Biochemist: The target is a cytotoxin from Desulfitobacteriaceae, possibly one domain of it, and the binder is a nanobody. Residue numbers run straight along each chain, not by an antibody scheme.
Target sequence: MTLKIYNRSKRFDRNFKKLPQGIKDAFYNQFKKFHTSHPTMHPSLRVKGVQGKKGIYEMTVTMDVRATFEYIEDGVLFRNIGSHDETIKNA
Starting nanobody: EVQLVESGGGLVQAGGSLRLFCAASGFTFSNLNMAWLRQAPGKRREWVALIFSNGGTLYADSVKDRFTISRDNAKNTVSLQMNSLKPEDTAIYFCARFDALRFDLWGQGTQVTVSS

Folding the sequences together gives this model.
Amino acid sequence: MTLKIYNRSKRFDRNFKKLPQGIKDAFYNQFKKFHTSHPTMHPSLRVKGVQGKKGIYEMTVTMDVRATFEYIEDGVLFRNIGSHDETIKNA
Amino acid sequence: EVQLVESGGGLVQAGGSLRLFCAASGFTFSNLNMAWLRQAPGKRREWVALIFSNGGTLYADSVKDRFTISRDNAKNTVSLQMNSLKPEDTAIYFCARFDALRFDLWGQGTQVTVSS
């Protein structure tokens, strides 16, 4: 199964823009793993479901930074990115 | 004033190679994410190769191991080396800039036609 579409929510775009460049680079490194390892998913991504939010998943960007996403037709919608607690609260 | 211009397209036989070039005016490519996308007749525009600000690259499965994206910061260009071309690679190829995986600046495209 090949993911072809990578959409972003307005919240994701807004929060991503505020990130330091080093964190943006970390996201791109993790995104490469995300795409190339799907559907098995590289262990460093630590993909898991968000408790209480069916169909929403989290992945690790850095020790302190997470991104959330959901599956869409032929791809993924990235929903939020930022600090762990903030990102999961507003997944 | 801020533009991306693709060149290098043309007609090539299956199995052949072609190299596309993308030049920026009004800005520099260093530390930017750049991409090549393509649109075949009757199909949606699809990304084929990405080059990230940190130098990392990613390819669509359909072109992996046949296409290579590279950046020349001294010449302010991004290129796409296309080897082992197939008729299904026939498309208009676009250079684009992106942030957060959003493509926000496009060139006008260059036609690549691969004949059997």
């Amino acid at each position: 199964m090949t993911l072809k579409i990578y959409n972003r929510s307005k919240r994701f775009d807004r929060n991503f823009k505020k990130l330091p460049q080093g964190i943006k680079d970390a996201f791109y490194n993790q995104f490469k793993k995300f795409h190339t390892s799907h559907p098995t998913m590289h262990p460093s991504l630590r993909v898991k479901g968000v408790q209480g939010k069916k169909g929403i998943y989290e992945m690790t960007v850095t020790m302190d930074v997470r991104a959330t996403f959901e599956y869409i037709e032929d791809g993924v919608l990235f929903r939020n990115i930022g600090s762990h607690d903030e990102t999961i609260k507003n997944a | 004033e801020v533009q991306l211009v693709e060149s290098g397209g043309g007609l090539v036989q299956a199995g052949g190679s072609l190299r596309l070039f993308c030049a920026a005016s009004g800005f520099t490519f260093s530390n930017l994410n750049m991409a090549w996308l393509r649109q075949a007749p009757g199909k949606r525009r699809e990304w084929v190769a990405l080059i990230f600000s940190n130098g990392g690259t990613l390819y669509a499965d359909s072109v992996k191991d046949r296409f290579t994206i590279s950046r020349d910061n001294a010449k302010n260009t991004v290129s796409l080396q296309m080897n082992s071309l197939k008729p299904e690679d026939t498309a208009i190829y676009f250079c684009a800039r992106f942030d957060a995986l959003r493509f926000d600046l496009w060139g006008q495209g260059t036609q690549v036609t691969v004949s059997s």

Structural biologist: Everything here, structures and outcomes alike, is computed; no assay has measured any of this binding.

Biochemist: First, three edits together: S to N at position 53 and T to P at position 57, both in CDR2, and R to S at position 102 in CDR3. S53 hydrogen-bonds to target D25, and T57 to target K32 through its backbone. R102 lies against target R8, a like charge, and forms a salt bridge with target D13. Any binding penalty from this trio?

Structural biologist: None predicted, and no bonus either, so the parent stays as it was. N53 keeps the bond to D25, P57 has little contact with K32, and S102 swaps the salt bridge for a hydrogen bond to R8. Shedding the arginine's clash of charge with R8 may offset losing D13, but three edits moved at once.

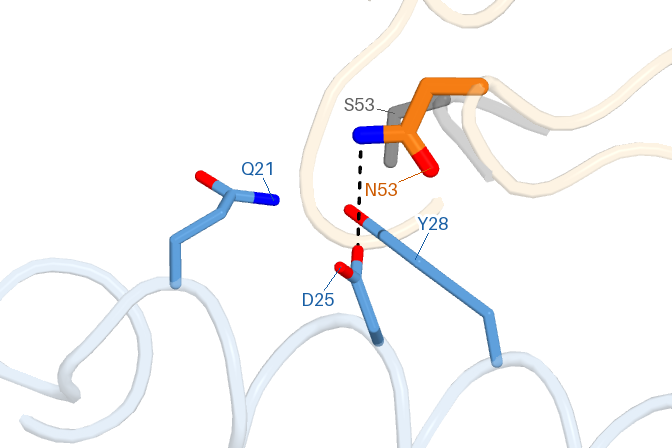
Close-up of S53N, with the old side chain gray, the new one orange, and target residues Q21, D25 and Y28 blue. These views use one predicted model apiece and draw its polar contacts as dashes; a bond that most other predictions lack is treated as absent in the text.

Biochemist: Next, N to D at position 54 and Y to F at position 59 in CDR2, with D to E at position 99 in CDR3. N54 hydrogen-bonds to target N29, Y59 only grazes target H35, and D99 packs against target F16 and hydrogen-bonds to target Y28. Rate the set as positive, negative, or null for affinity.

Structural biologist: Positive, most likely, by a plain predicted margin; D54, F59 and E99 all carry forward. D54 now forms a salt bridge with K32, and F59 a backbone hydrogen bond to H35. E99 touches F16 and Y28 only lightly, and N33 loses its contacts with Y28. An acid beside a lysine is a sensible gain, but nothing here separates the three edits.

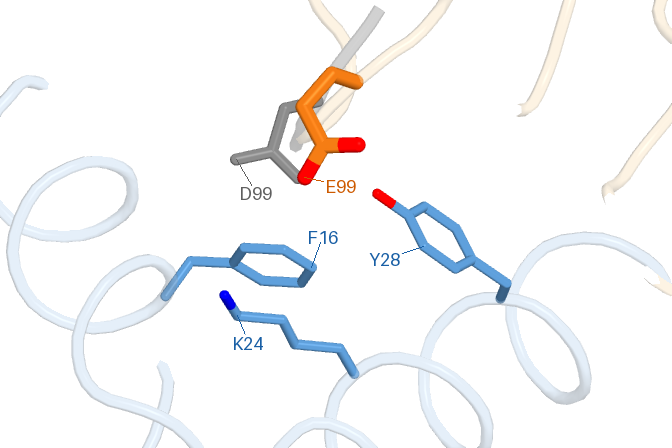
Close-up of D99E, with target residues F16, K24 and Y28.

Biochemist: Now G to S at position 56 in CDR2. G56 has only slight contact with target K32. So if I introduce this edit, does binding go down?

Structural biologist: No, it's predicted to go up, clearly, and S56 joins the parent. The serine hydrogen-bonds to K32, while D54 loses its salt bridge to that same lysine. Glycine has no side chain to offer, so a small polar one probably helps here, and this time the edit stands alone.

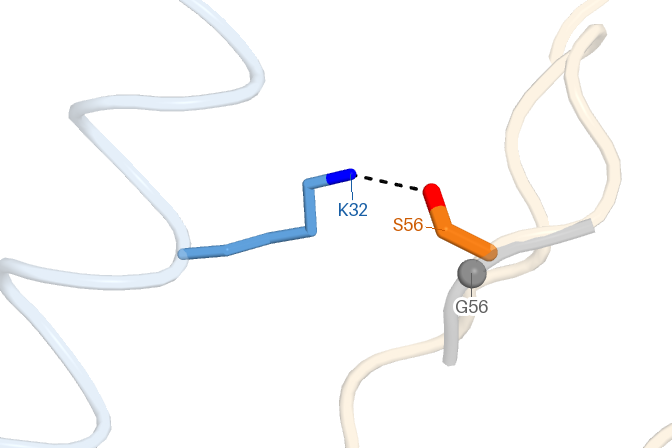
Close-up of G56S, with target residue K32.

Biochemist: Same position, S to H at position 56. The serine hydrogen-bonds to target K32. Claim: this variant and the parent bind the target about equally. True or false?

Structural biologist: False; the variant is predicted to bind far worse, so S56 stays. H56 rests against K32 without the hydrogen bond, and F59 loses its backbone bond to H35. D54 regains its salt bridge with K32, which evidently isn't enough. Histidine's bulk is the likely problem.

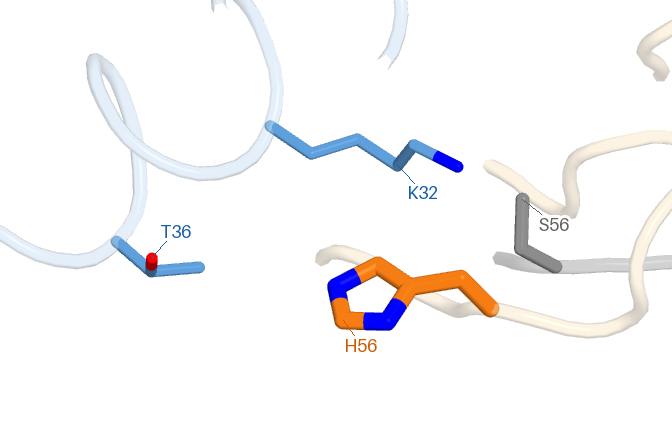
Close-up of S56H, with target residues K32 and T36.

Biochemist: On to CDR3: F to I at position 98 and R to E at position 102. F98 packs against target Y28, and R102 against target R8 despite the like charge. Which direction does binding move with this pair?

Structural biologist: Downward, and far, by prediction; the parent is unchanged. The model no longer settles on how the binder sits, so there are no new contacts to read. The pair removes an aromatic ring and reverses a charge, and either could be to blame.

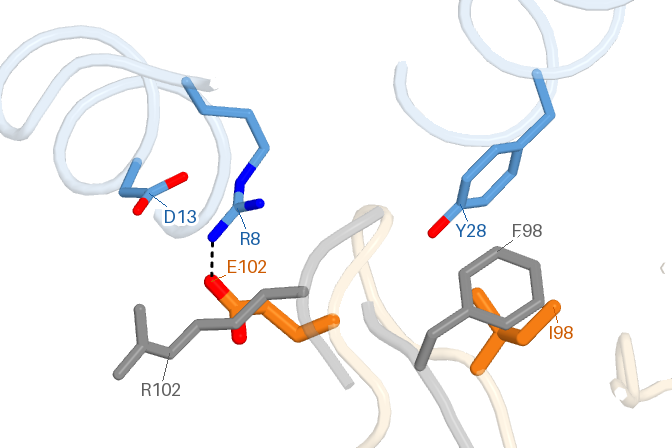
Close-up of F98I and R102E, with target residues R8, D13 and Y28.

Biochemist: Back in CDR2, D to S at position 54 and F to V at position 59. D54 lightly touches target N29 and K32, and F59 hydrogen-bonds to target H35 through its backbone. Any binding penalty from the two?

Structural biologist: Yes, a plain predicted penalty, so D54 and F59 stay. Neither new residue holds a steady contact with the target. W47 loses its bond to the backbone of K4, and S56 its bond to K32, though T57 regains a backbone bond to K32. Losing the negative charge near K32 may matter, but the edits came as a pair.

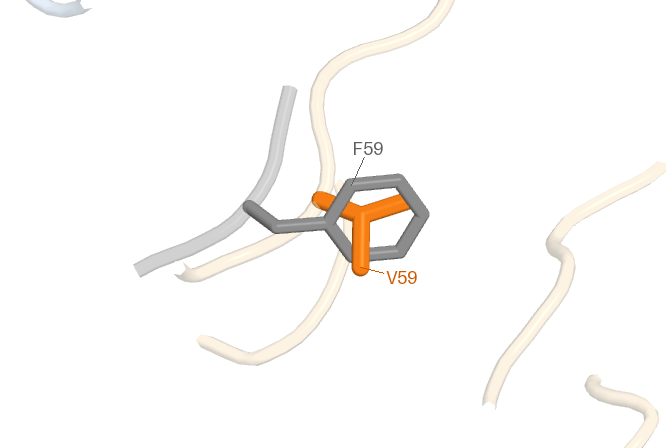
Close-up of F59V, with no target residue close enough to be drawn.

Biochemist: N to G at position 31 in CDR1, where the asparagine has no steady contact with the target. Rate it as positive, negative, or null for affinity.

Structural biologist: Null, most likely, so the parent keeps N31. G31 doesn't touch the target either, though L101 picks up a backbone hydrogen bond to R8. A side chain that wasn't in contact is presumably cheap to remove.

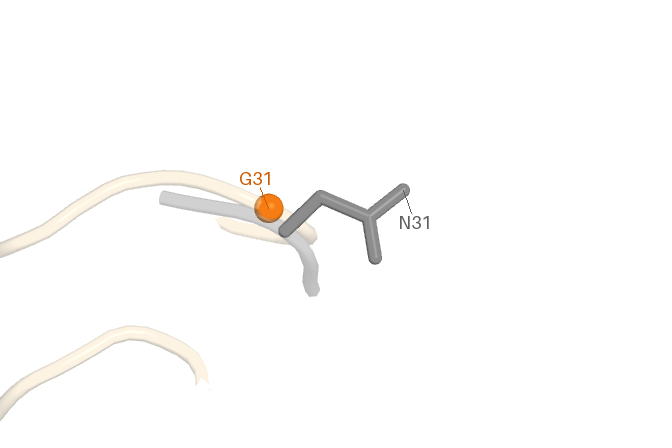
Close-up of N31G, with no target residue close enough to be drawn.

Biochemist: Two in CDR3: A to L at position 100 and L to Y at position 101. A100 packs against target F16 and hydrogen-bonds to Y28 through its backbone, while L101 packs against target F31 and F78. So if I introduce both, does binding go down?

Structural biologist: Yes, the prediction drops a long way, and the parent stands. No dependable placement of the complex comes out. Both new side chains are larger than the ones they replace, so crowding is a fair guess, though which one crowds is unknown.

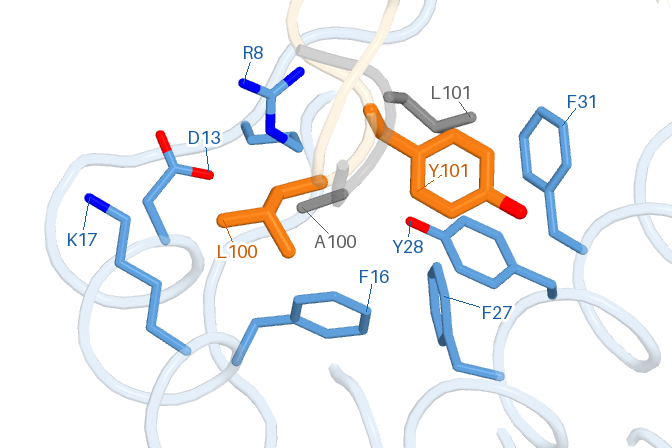
Close-up of A100L and L101Y, with target residues including R8, F16, Y28 and F31.

Biochemist: Three at once: D to W at position 54, L to K at position 101 and R to Q at position 102. D54 lightly touches target N29 and K32, L101 packs against F31 and F78, and R102 lies against R8. Claim: this variant and the parent bind the target about equally. True or false?

Structural biologist: False; the variant is predicted to bind far worse, and none of the three is kept. The binding pose is lost in the model. A charged lysine replacing a leucine among aromatic residues is a likely contributor, but it can't be singled out.

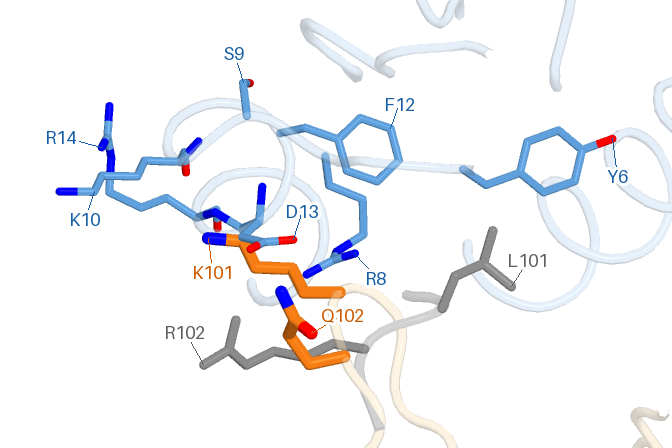
Close-up of L101K and R102Q, laid onto the earlier design's pose, with target residues including Y6, R8 and D13.

Biochemist: In CDR2, F to M at position 52, D to K at position 54 and S to L at position 56. F52 packs against target Y28 and K32, D54 lightly touches N29 and K32, and S56 hydrogen-bonds to K32. Which direction does binding move with these?

Structural biologist: Downward, by a large predicted margin, so the parent holds. Again the model can't place the binder reliably. K54 would put a positive charge near K32, a plausible source of repulsion, but the other two edits also alter contacts with that lysine.

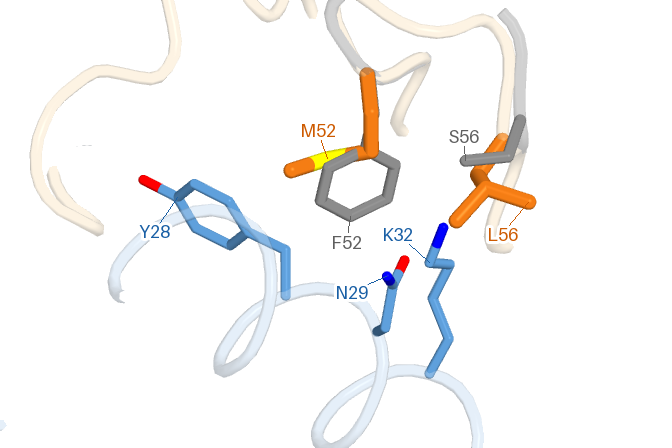
Close-up of F52M and S56L, laid onto the earlier design's pose, with target residues Y28, N29 and K32.

Biochemist: Gentler-looking swaps: F to Y at position 52, L to A at position 58 and E to D at position 99. F52 packs against target Y28 and K32, L58 against F31, K32 and H35, and E99 hydrogen-bonds to Y28. Any binding penalty from them?

Structural biologist: Yes, a large one is predicted, and the parent keeps all three residues. There's no trustworthy pose to inspect. Alanine covers much less greasy surface than leucine, which may hurt, but this trio can't prove it.

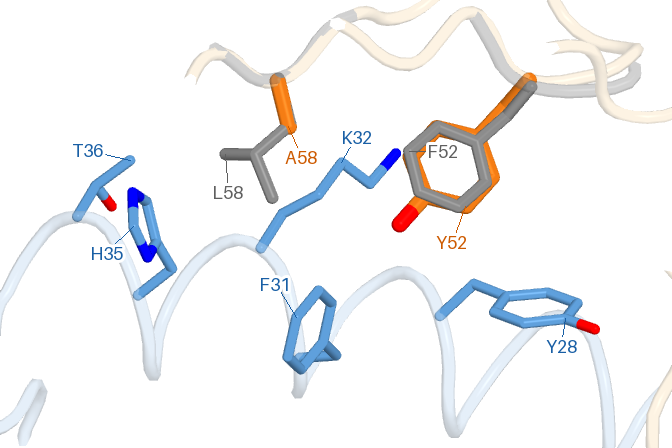
Close-up of F52Y and L58A, laid onto the earlier design's pose, with target residues including Y28, F31, K32 and H35.

Biochemist: Then take position 58 alone, L to G. The leucine packs against target F31, K32 and H35. Rate this edit as positive, negative, or null for affinity.

Structural biologist: Negative, most likely, and strongly so; L58 stays. The predicted docking falls apart with this one edit. Glycine leaves nothing to fill the space against F31 and H35, so lost hydrophobic contact is the natural inference.

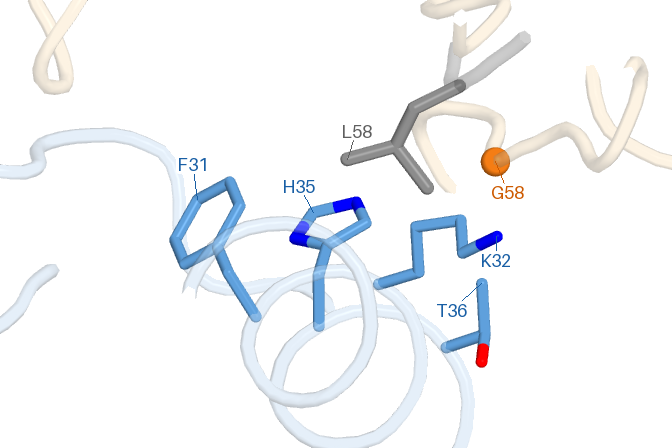
Close-up of L58G, with target residues F31, K32, H35 and T36.

Biochemist: Position 54 alone, D to S. The aspartate has only light contact with target N29 and K32. So if I introduce this edit, does binding go down?

Structural biologist: Yes, the prediction drops sharply, and D54 stays. S54 has no steady contact with the target, and F59 loses its backbone bond to H35, even as N33 gains a hydrogen bond to Y28 and D61 one to T2. The missing negative charge near K32 is a likely factor. The contacts don't explain why the same edit looked less harmful alongside V59.

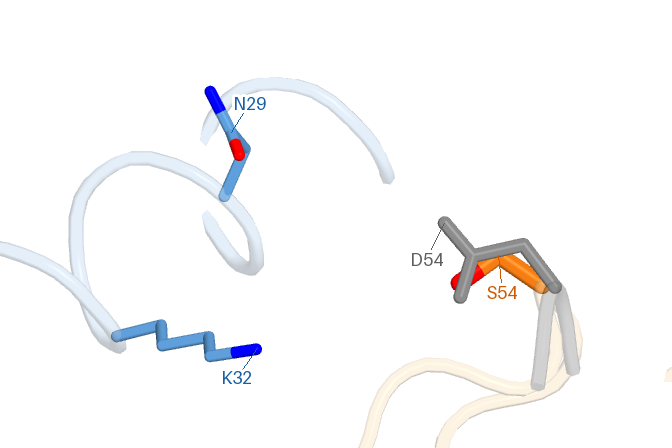
Close-up of D54S, with target residues N29 and K32.

Biochemist: CDR3 again, with A to P at position 100 and L to D at position 101. A100 packs against target F16 and hydrogen-bonds to Y28 through its backbone, and L101 packs against F31 and F78. Claim: this variant and the parent bind the target about equally. True or false?

Structural biologist: False; the variant is predicted to bind far worse, and the parent is untouched. The model finds no stable arrangement. An aspartate is a poor stand-in for a leucine against F31 and F78, though the rigid proline may do damage too.

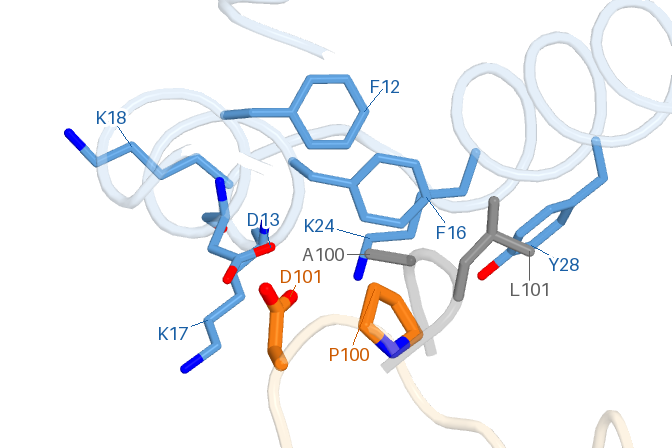
Close-up of A100P and L101D, laid onto the earlier design's pose, with target residues including D13, F16, K24 and Y28.

Biochemist: A single edit in CDR1, N to D at position 33. The asparagine only brushes target Y28 in the parent. Which direction does binding move with it?

Structural biologist: Downward, and a long way, by prediction; N33 stays. The pose doesn't survive in the model. The two side chains are nearly the same size, so the added negative charge is the likely culprit, although the parent's slight contact here doesn't explain so large a drop.

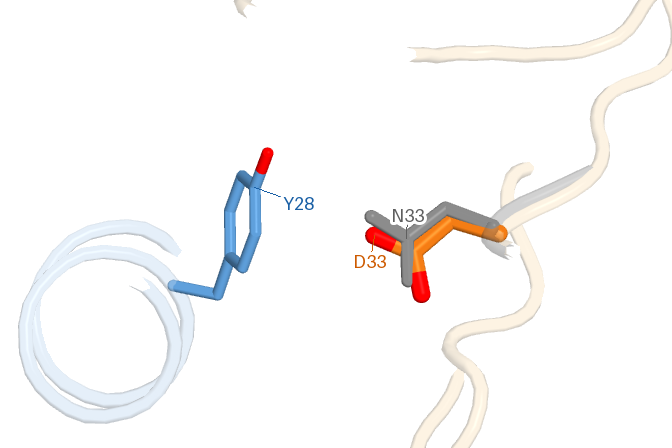
Close-up of N33D, laid onto the earlier design's pose, with target residue Y28.

Biochemist: Still in CDR1, F to I at position 29 together with N to G at position 31. Neither old residue has a steady contact with the target. Any binding penalty from this pair?

Structural biologist: None predicted; it's a bonus, a plain one, and I29 and G31 both carry forward. Neither touches the target, but N33 regains its hydrogen bond to Y28 and L101 gains a backbone bond to R8. Since G31 alone was flat, the gain seems to need I29, by itself or with G31. The effect is probably indirect, and the contacts don't show how it works.

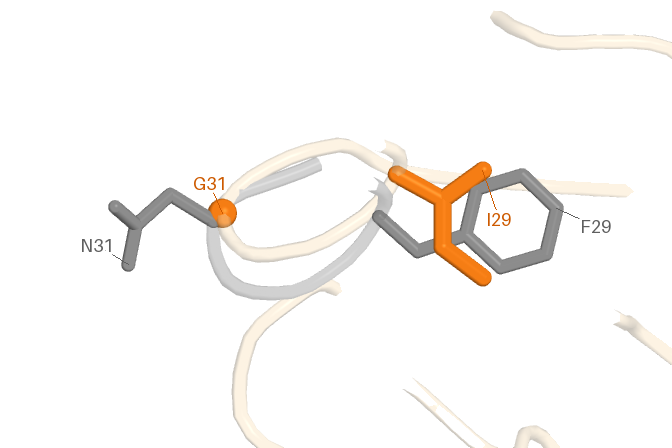
Close-up of F29I and N31G, with no target residue close enough to be drawn.

Biochemist: L to R at position 101, on its own. The leucine packs against target F27, F31 and F78 and hydrogen-bonds to R8 through its backbone. Rate it as positive, negative, or null for affinity.

Structural biologist: Negative, most likely, and heavily; L101 stays. The model gives no usable pose. A positive charge suits neither the aromatic residues nor nearby R8, which is a reasonable explanation for this single edit.

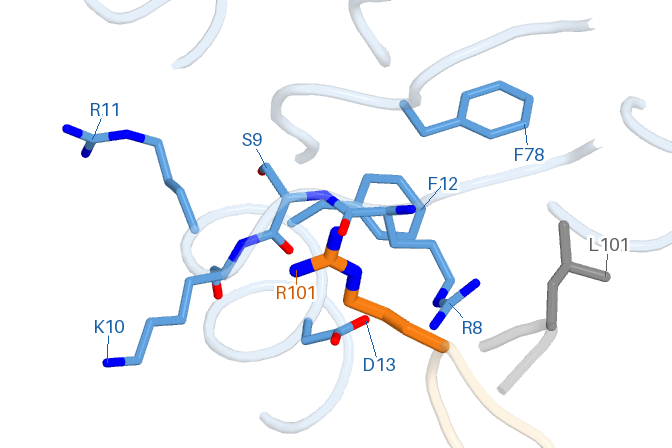
Close-up of L101R, laid onto the earlier design's pose, with target residues including R8, R11, D13 and F78.

Biochemist: Three more: N to S at position 33 in CDR1, with S to A at position 53 and F to Y at position 59 in CDR2. N33 hydrogen-bonds to target Y28, S53 has no steady contact, and F59 hydrogen-bonds to H35 through its backbone. So if I introduce all three, does binding go down?

Structural biologist: Yes, it drops far in the prediction, and the parent remains. The complex has no reliable pose. Serine is shorter than asparagine and may not reach Y28, but the trio leaves the cause open.

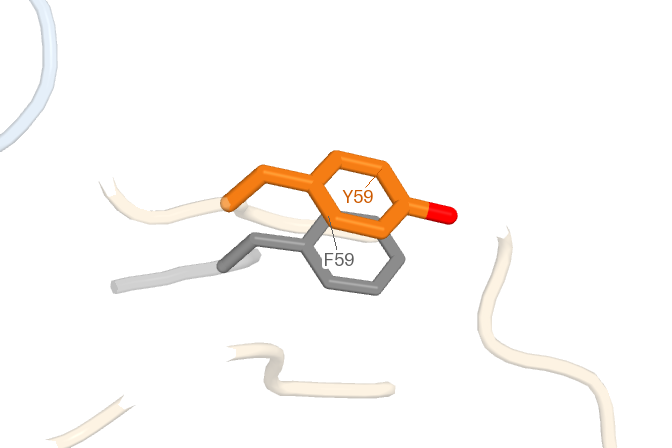
Close-up of F59Y, with no target residue close enough to be drawn.

Biochemist: N to M at position 33, A to I at position 100 and R to E at position 102. N33 hydrogen-bonds to target Y28. A100 packs against F16, with backbone bonds to R8 and Y28. R102 lies against R8 and forms a salt bridge with D13. Claim: this variant and the parent bind the target about equally. True or false?

Structural biologist: False; the variant is predicted to bind far worse, and the parent stays. Once more, no pose can be trusted. E102 would set a negative charge near D13, a likely cost, but M33 and I100 could each be responsible as well.

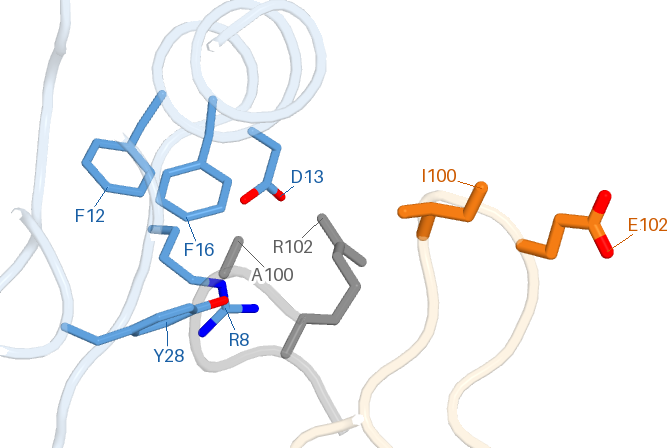
Close-up of A100I and R102E, laid onto the earlier design's pose, with target residues R8, F12, D13, F16 and Y28.

Biochemist: So which design comes out on top?

Structural biologist: The parent as it now stands, predicted to be far better than the start. It carries six edits: I29, G31, D54, S56, F59 and E99. E99 now packs against F16, hydrogen-bonds to Y28 and forms a salt bridge with K24.
Best design: EVQLVESGGGLVQAGGSLRLFCAASGFTISGLNMAWLRQAPGKRREWVALIFSDGSTLFADSVKDRFTISRDNAKNTVSLQMNSLKPEDTAIYFCARFEALRFDLWGQGTQVTVSS

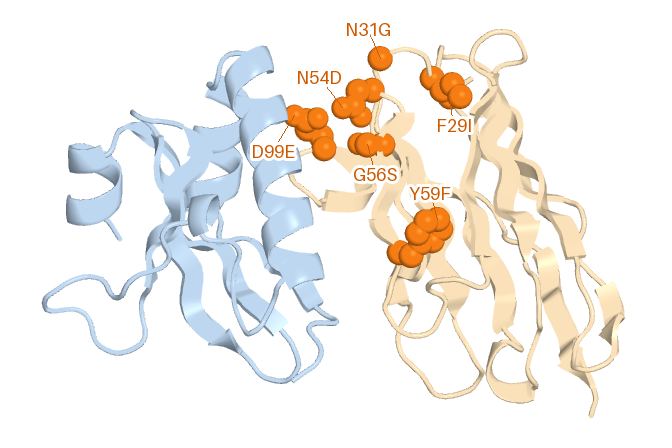
The whole final complex, target pale blue and binder pale orange, with the side chains that differ from the start as orange spheres.

Biochemist: What does this target want from a binder?

Structural biologist: The predictions favor greasy side chains against its aromatic patch. L58 sits on F31, K32 and H35, and L101 on F27, F31 and F78. Glycine at 58 and arginine at 101 each fail alone, and every other replacement tried there fails in company. F52, against Y28 and K32, looks best left as phenylalanine, though its swaps were never tested singly.

Biochemist: And the polar positions?

Structural biologist: Near K32, the predictions favor an acid at 54 and a small polar residue at 56: serine beats both glycine and histidine there. At 99 an acid fits, since it can reach K24, and glutamate came in with a winning set. Keep N33 for Y28; aspartate fails there alone. Keep A100 small, because leucine, isoleucine and proline all appear only in failing sets.

Biochemist: What about 59, 102 and the residues that don't touch the target?

Structural biologist: Phenylalanine at 59 is favored but never isolated, and its listed bond to H35 comes from the backbone. R102 is less certain: serine was tolerated in one set, while glutamate appeared in two that failed badly. Residues out of contact still count, as I29 suggests. Above all, avoid positive charge at 101, bulk at 56, and losing the leucine at 58 or the acid at 54.